Engineer: The target is a Barstar family protein, with this sequence: MSKFVYVLNGKVMKSKKQTHIYLKERFDFPDYYGHNLDALFDMLTGYNDSTKLNIVLIYTDDLIINQPEYGEQLIITLMEASLANDKIQLKISPQKSKSII

The starting nanobody, numbered sequentially along its chain, is: QVKLQQSGGGLVQPGGSLRLSCAASESLSGIYITGWYRQAPGNQRELVATIGSGGSTRYADSVKGRFTISRDNAKNTVYLQMNNLEPGDTAVYYCNLFWISRDTPSQLYWGQGTQVTVSS

Structure prediction before any mutation:
Amino acid sequence: MSKFVYVLNGKVMKSKKQTHIYLKERFDFPDYYGHNLDALFDMLTGYNDSTKLNIVLIYTDDLIINQPEYGEQLIITLMEASLANDKIQLKISPQKSKSII
Amino acid sequence: QVKLQQSGGGLVQPGGSLRLSCAASESLSGIYITGWYRQAPGNQRELVATIGSGGSTRYADSVKGRFTISRDNAKNTVYLQMNNLEPGDTAVYYCNLFWISRDTPSQLYWGQGTQVTVSS
């Protein structure tokens, strides 16, 4: 397969700390990961593999309920990374994606 | 389909001000992110400013303190107030809309672009 698909679950991300622990584990980021949105942006925009990285964020309504301000900033960060790096593709759904059923 | 209609822009001297507008053809609800990007000849498109439906903002370092993004929900319009313009701000400015629809996958829309030229 020439693709990696990373499903991110908005229900799990309940605080800034939990969010970055979760993202570090899901993306297998190195130990020097800074656990902030600037660090996330740098990791994603620095991705340069032959295989595209497909990010699917689900339960986005729950993310926003859990973290109204930080959840929105996370979504902005992911969108901006996908615009800055054509190796990053992003899909976002308010709930569980119907195409994943 | 949502259409984004840009207005504003033009030629201005260094130190001047401009206000860009970007009107969406539909009322927006739910989660969305809208903002402004710019591209000068020979360069990659770069972030200028974004604002989320919940009010979160982000600015490029080069424009902080000079530019302000805002939204009028009643008019479905996002604005970029550009103060103290410099020649390095010369570019085509594009607004965009990233709308997370309940019925379809997230969609990204772009405005048509408007030229901003800062020259003495």
């Amino acid at each position: 397969m020439s693709k990696f698909v990373y499903v991110l679950n908005g229900k799990v991300m309940k605080s800034k700390k939990q969010t970055h622990i979760y993202l570090k584990e899901r993306f297998d980021f190195p130990d020097y990961y800074g656990h902030n949105l600037d660090a996330l942006f740098d990791m994603l925009t620095g991705y340069n593999d032959s295989t595209k990285l497909n990010i699917v964020l689900i339960y986005t309504d729950d993310l926003i309920i859990n973290q109204p301000e930080y959840g929105e900033q996370l979504i902005i960060t992911l969108m901006e990374a996908s615009l800055a790096n054509d190796k990053i593709q992003l899909k976002i759904s308010p709930q569980k994606s119907k195409s994943i059923i | 389909q949502v259409k984004l209609q840009q207005s504003g822009g033009g030629l201005v001297q260094p130190g001047g001000s401009l206000r860009l507008s970007c009107a969406a053809s539909e009322s927006l609800s739910g989660i969305y992110i809208t903002g402004w990007y710019r591209q000068a000849p020979g360069n990659q498109r770069e972030l200028v400013a974004t604002i989320g439906s919940g009010g979160s903002t982000r600015y490029a370092d080069s424009v902080k303190g000079r530019f302000t993004i805002s939204r009028d929900n009643a008019k479905n319009t996002v604005y970029l107030q550009m103060n103290n313009l410099e020649p390095g701000d010369t570019a085509v400015y594009y607004c965009n809309l990233f709308w997370i629809s309940r019925d379809t996958p997230s969609q990204l829309y772009w405005g048509q672009g408007t030229q901003v030229t800062v020259s003495s």

Analyst: The structures and binding outcomes here are all computed predictions rather than measurements.

Engineer: The first step pairs G52N in the binder's CDR2 with T104S in CDR3. What happens?

Analyst: The design is predicted to bind more tightly and becomes the running best. G52 only grazes the target, whereas N52 rests against target I76 and hydrogen bonds to E80. S104 makes only faint contact. The pose also shifts, with binder I31 taking over target I75 and I76 from binder I33. The new hydrogen bond is a plausible cause, but this step cannot separate the substitutions.

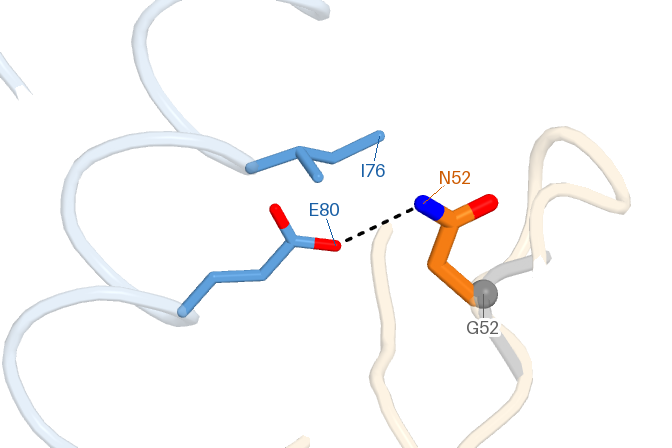
G52N beside target I76 and E80, with the old binder laid onto the new pose, the old side chain gray, the new one orange and target residues blue. These views use one predicted model apiece and draw its polar contacts as dashes; the text goes by what most predictions agree on, which may be fewer bonds.

Engineer: What about F98V in CDR3?

Analyst: It is predicted to bind more weakly, so F98 stays. The ring lies against target M79, L83 and L90, while valine meets I75 and M79 in a different pose. The smaller side chain probably cannot span the same hydrophobic patch.

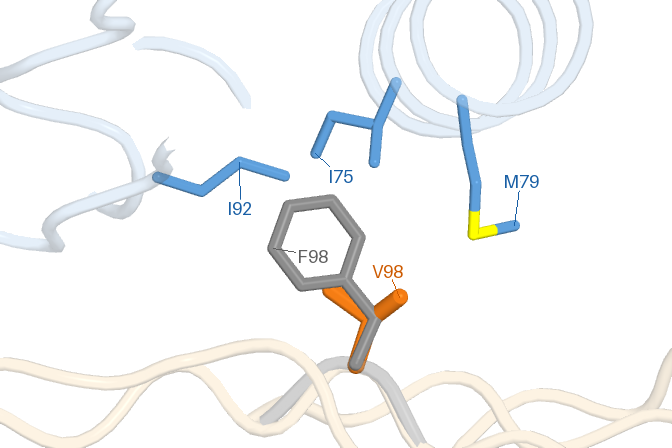
F98V with target I75, M79 and I92, the old binder laid onto the new pose.

Engineer: And Y32R in CDR1?

Analyst: Predicted binding is weaker, and the substitution is dropped. Tyrosine and arginine both just brush target M79, and the binder's framework even gains contacts with target L83 and A84. The contacts do not explain this loss.

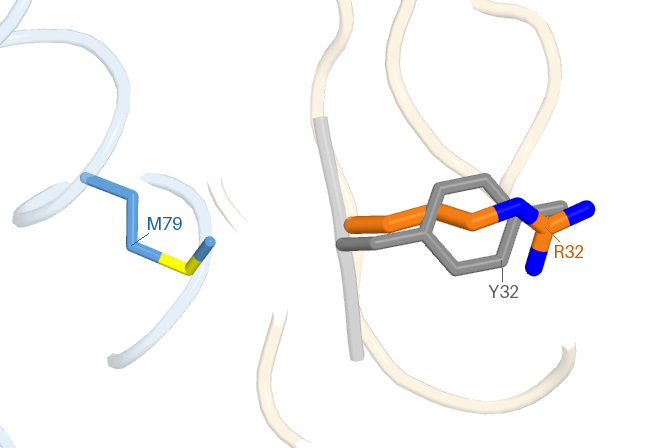
Y32R near target M79.

Engineer: How does I33V, next door, fare?

Analyst: This variant is predicted to bind more tightly and is the new running best. Valine keeps isoleucine's contacts with target M79, E80 and L83. Meanwhile, binder Y37 gains packing against target L83 and a hydrogen bond to its backbone, and binder L47 reaches target A84. Trimming one carbon may let the framework settle closer to the target helix.

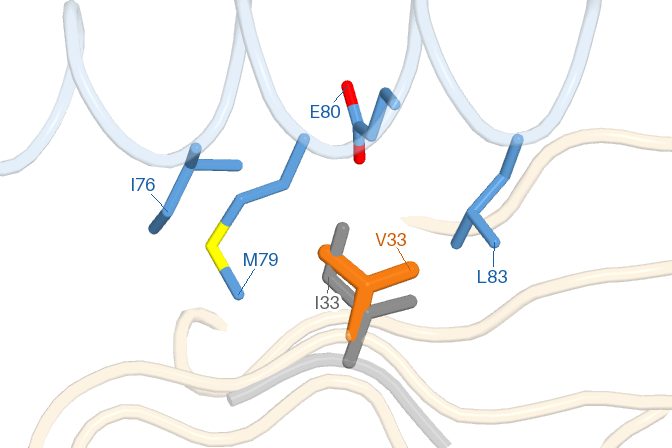
I33V among target I76, M79, E80 and L83.

Engineer: What does P105V do in CDR3?

Analyst: Predicted binding is about the same, so proline stays. Either residue only skims target I92, S93 and P94, which suggests that little depends on this side chain.

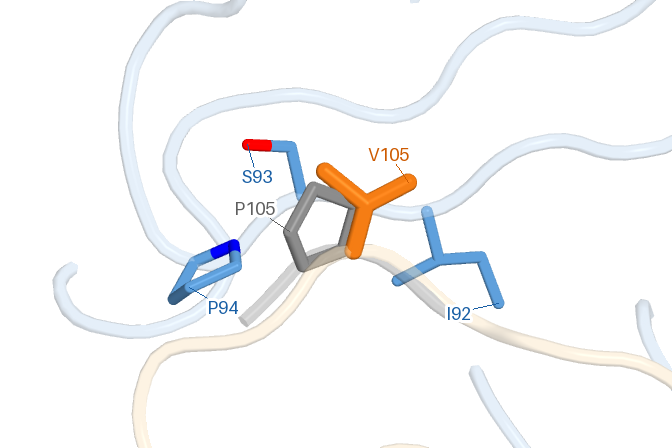
P105V alongside target I92, S93 and P94.

Engineer: Suppose CDR1 takes G30P.

Analyst: Then it is predicted to bind more weakly, and glycine is retained. The faint contact of G30 with target E72 disappears, and neighbouring binder I31 loses its packing against target I76. Proline restricts the backbone and may disturb the loop shape that positions I31.

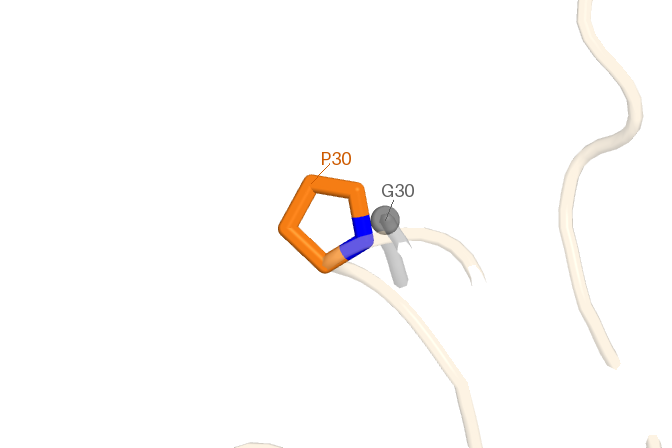
G30P, with no target residue close enough to be drawn.

Engineer: Does S53I in CDR2 change anything?

Analyst: Modelled binding stays roughly level, and the running best stands. Like serine, isoleucine hardly reaches target E72 and I76, so its added hydrophobic bulk seems to go unused.

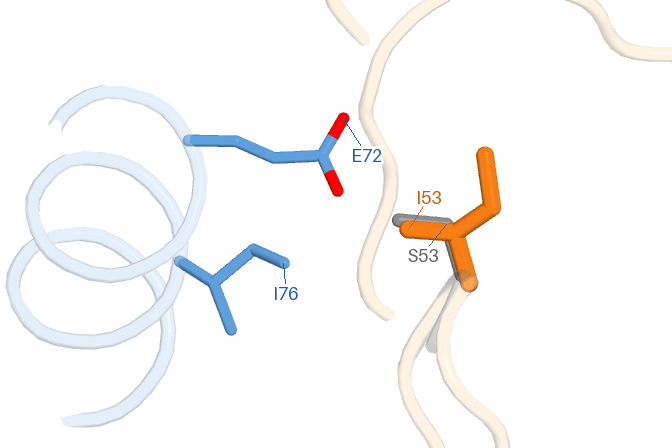
S53I near target E72 and I76.

Engineer: What happens with N52G, which restores the original glycine?

Analyst: The design is predicted to bind far more weakly, so N52 stays. Glycine has no side chain to cover target I76 or hydrogen bond to E80. Binder I31, Y37 and L47 also lose contacts, although V33 and I100 gain some. This step isolates position 52 and suggests that the asparagine amide, donating to the target carboxylate, helps hold the wider interface in place.

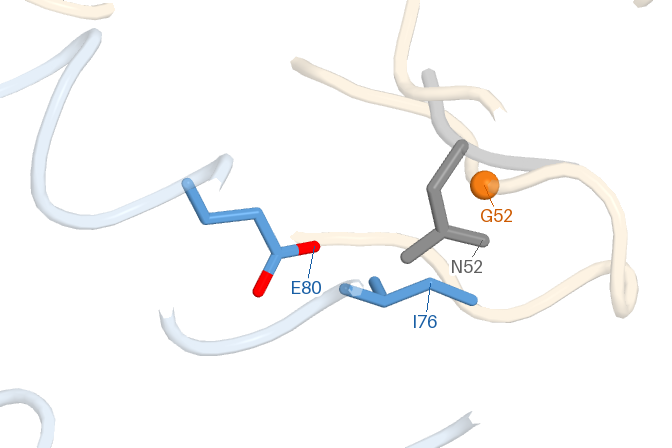
N52G with target I76 and E80.

Engineer: And D103I in CDR3?

Analyst: There is no appreciable change in predicted binding, and it is not kept. Binder D103 sits near the like charge of target D61; isoleucine removes that pairing and grazes target P94. The repulsion may be too mild to matter, perhaps because water screens it.

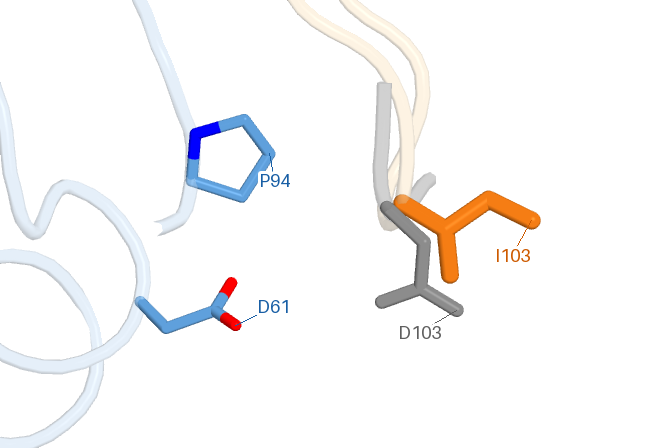
D103I with target D61 and P94.

Engineer: How about V33L in CDR1 together with R58K in CDR2?

Analyst: The pair is predicted to bind far more weakly and is discarded. Binder V33 nestles against target M79, E80 and L83, while binder R58 lies against target F41 and E80, forming a salt bridge with the latter. Neither replacement holds a steady contact. The pose shifts, and binder Y37 and N52 lose their hydrogen bonds. Leucine may fit poorly, or lysine may fail to replace arginine's broad guanidinium group, but the two effects cannot be told apart.

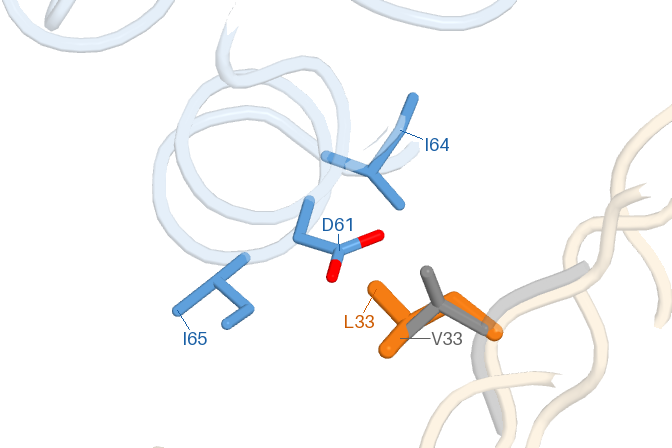
V33L with target D61, I64 and I65, the old binder laid onto the new pose.

Engineer: Back at binder position 53, what does S53P give?

Analyst: Weaker predicted binding, so serine remains. Proline packs against target I76, which serine only brushes, and binder I31 gains target M79, so the contacts do not account for the result. Since isoleucine is tolerated here, the cost may come from proline's constrained backbone.

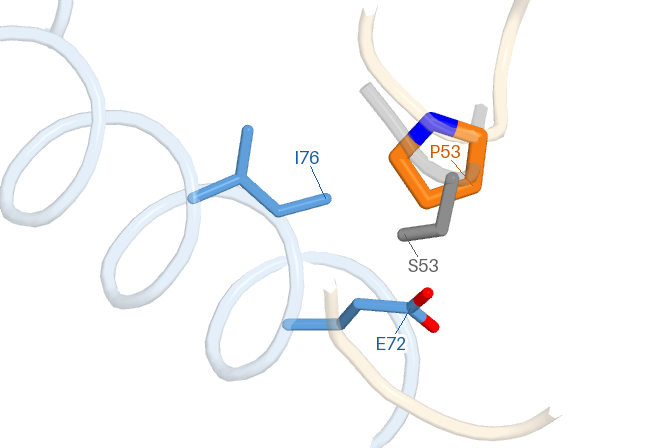
S53P beside target E72 and I76.

Engineer: What about N52Y in the same loop?

Analyst: It is predicted to bind far more weakly and is set aside. The variant has no reliable pose, so its contacts cannot be described. Tyrosine may be too bulky for the space where asparagine meets target I76 and E80. Taken with the glycine result, this suggests that both size and hydrogen bond geometry matter.

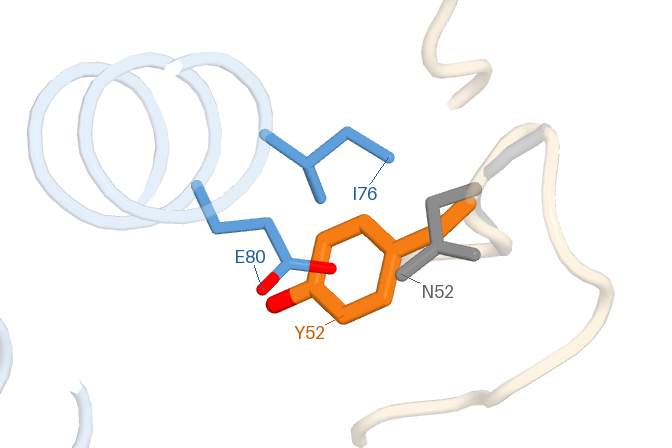
N52Y with target I76 and E80, the variant laid onto the earlier design's pose.

Engineer: The next step combines G30L in CDR1 with F98N in CDR3. How does it fare?

Analyst: Binding is predicted to be far weaker, and neither substitution is carried forward. The binder's placement is too uncertain to assign new contacts. Leucine replaces a flexible glycine near target E72, and a polar amide replaces the ring on target M79, L83 and L90. Either could contribute.

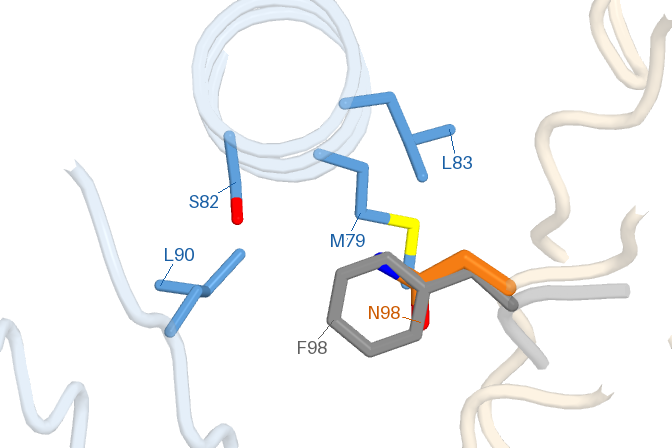
F98N from the paired substitution, with target M79, S82, L83 and L90.

Engineer: And F98N alone?

Analyst: That too is predicted to bind far more weakly, so F98 is kept. Asparagine retains target M79 but loses L83 and L90, as might be expected of a short polar group on a hydrophobic surface. F98N is enough for a large loss, while the effect of G30L alone remains unknown.

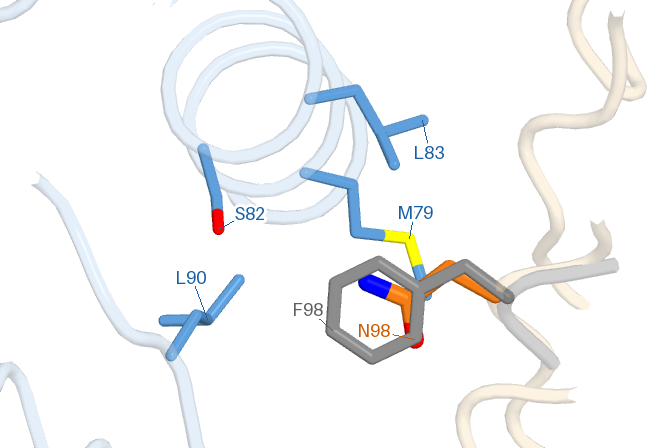
F98N alone, with target M79, S82, L83 and L90.

Engineer: What if S104T restores the starting threonine in CDR3?

Analyst: Predicted binding is essentially unchanged, and serine stays. Serine lightly touches target I92 and P94, and threonine only P94. Together with the reversal at position 52, this points to G52N as the source of the first step's gain.

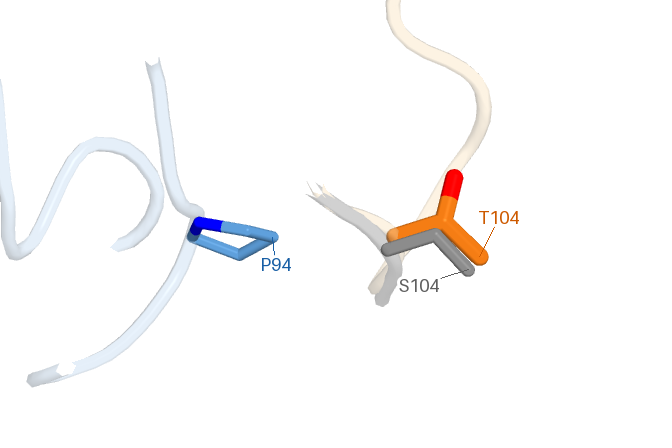
S104T near target P94.

Engineer: How does F98I compare with the running best?

Analyst: It is predicted to bind far more weakly and is rejected. Isoleucine keeps target M79 and L83 but misses L90. The pose shifts, and binder S106 loses its hydrogen bonds to the backbone of target I92. Hydrophobicity alone seems insufficient: valine, asparagine and isoleucine all lose target L90, suggesting that the ring's reach and flat shape matter.

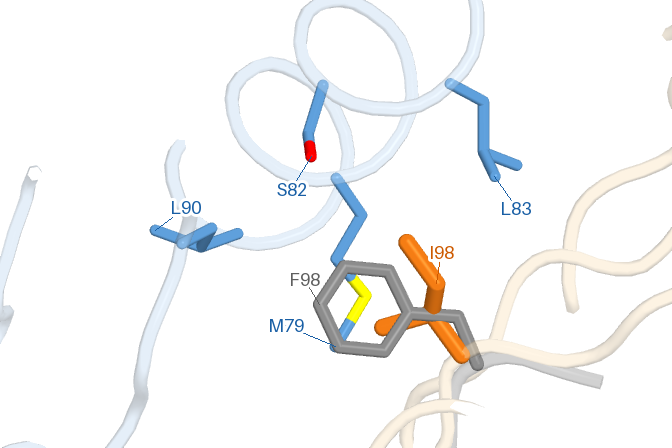
F98I with target M79, S82, L83 and L90.

Engineer: Further along CDR3, what does L108Q do?

Analyst: With glutamine the design is predicted to bind more tightly, making it the running best. Both side chains only skim target L83, but binder L47 now packs against that residue. A polar side chain may suit this edge of the interface and allow a small adjustment, though its own contacts do not explain the gain.

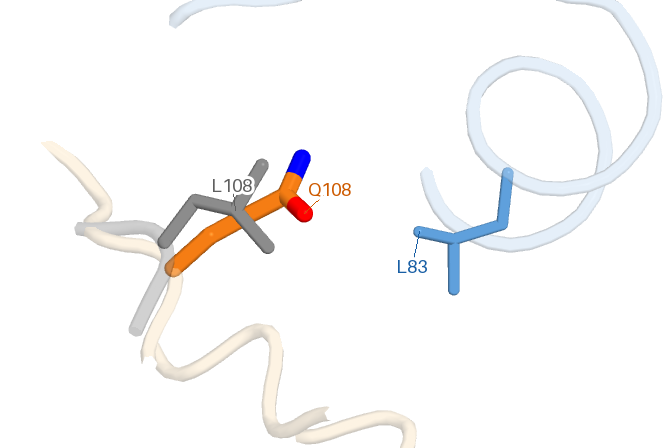
L108Q near target L83.

Engineer: And P105V on this new background?

Analyst: Again it is predicted to bind about as tightly, so proline stays. Proline grazes target I92, and valine adds only glancing contact with S93 and P94, apparently too little to matter.

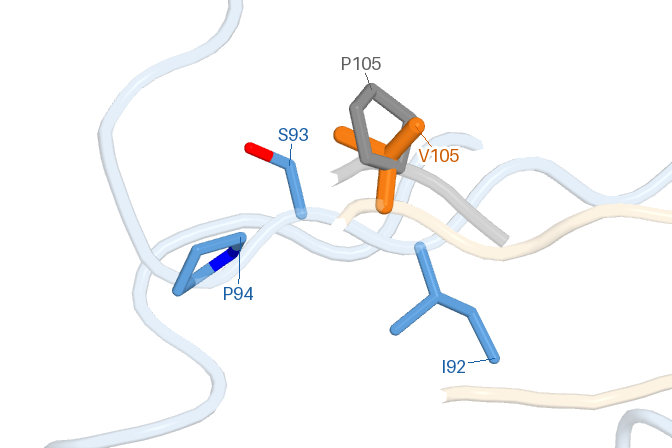
P105V with target I92, S93 and P94.

Engineer: Which design comes out best overall?

Analyst: The one carrying I33V, G52N, T104S and L108Q. It is predicted to bind far more tightly than the start, with a confidently modelled interface. Its sequence is: QVKLQQSGGGLVQPGGSLRLSCAASESLSGIYVTGWYRQAPGNQRELVATINSGGSTRYADSVKGRFTISRDNAKNTVYLQMNNLEPGDTAVYYCNLFWISRDSPSQQYWGQGTQVTVSS

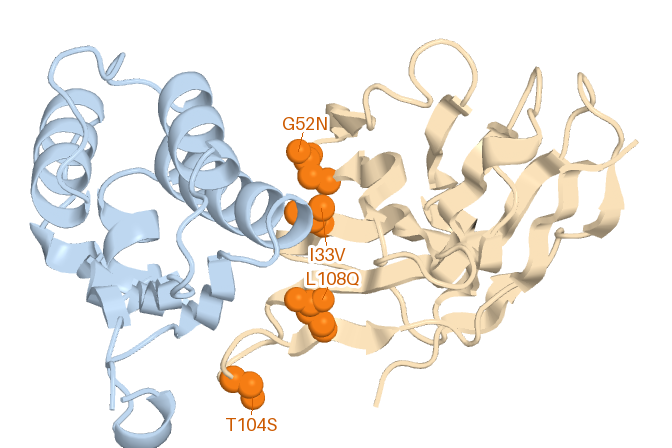
The whole final complex, with the target pale blue, the binder pale orange and side chains that differ from the start as orange spheres.

Engineer: What does this target want from a binder?

Analyst: The predictions favor close hydrophobic packing along the target helix around I76, M79 and L83, with polar partners for E80. On the binder, that means phenylalanine at 98 to reach target L90, a compact valine at 33, and asparagine at 52 to hydrogen bond with target E80. Binder R58 adds a salt bridge to the same glutamate, though its contribution is never isolated.

Around that core, binder I31 covers target E72, I75 and I76, while framework Y37 and L47 hold the region of target L83 and A84. Binder I100 lies against target M79 and I92, and binder S106 hydrogen bonds to the I92 backbone. Glutamine is favored over leucine at binder position 108, while the substitutions tried at 103, 104 and 105 make little difference.

The predictions argue against smaller side chains at binder position 98, glycine or tyrosine at 52, proline at 30 or 53, arginine at 32, and combining V33L with R58K.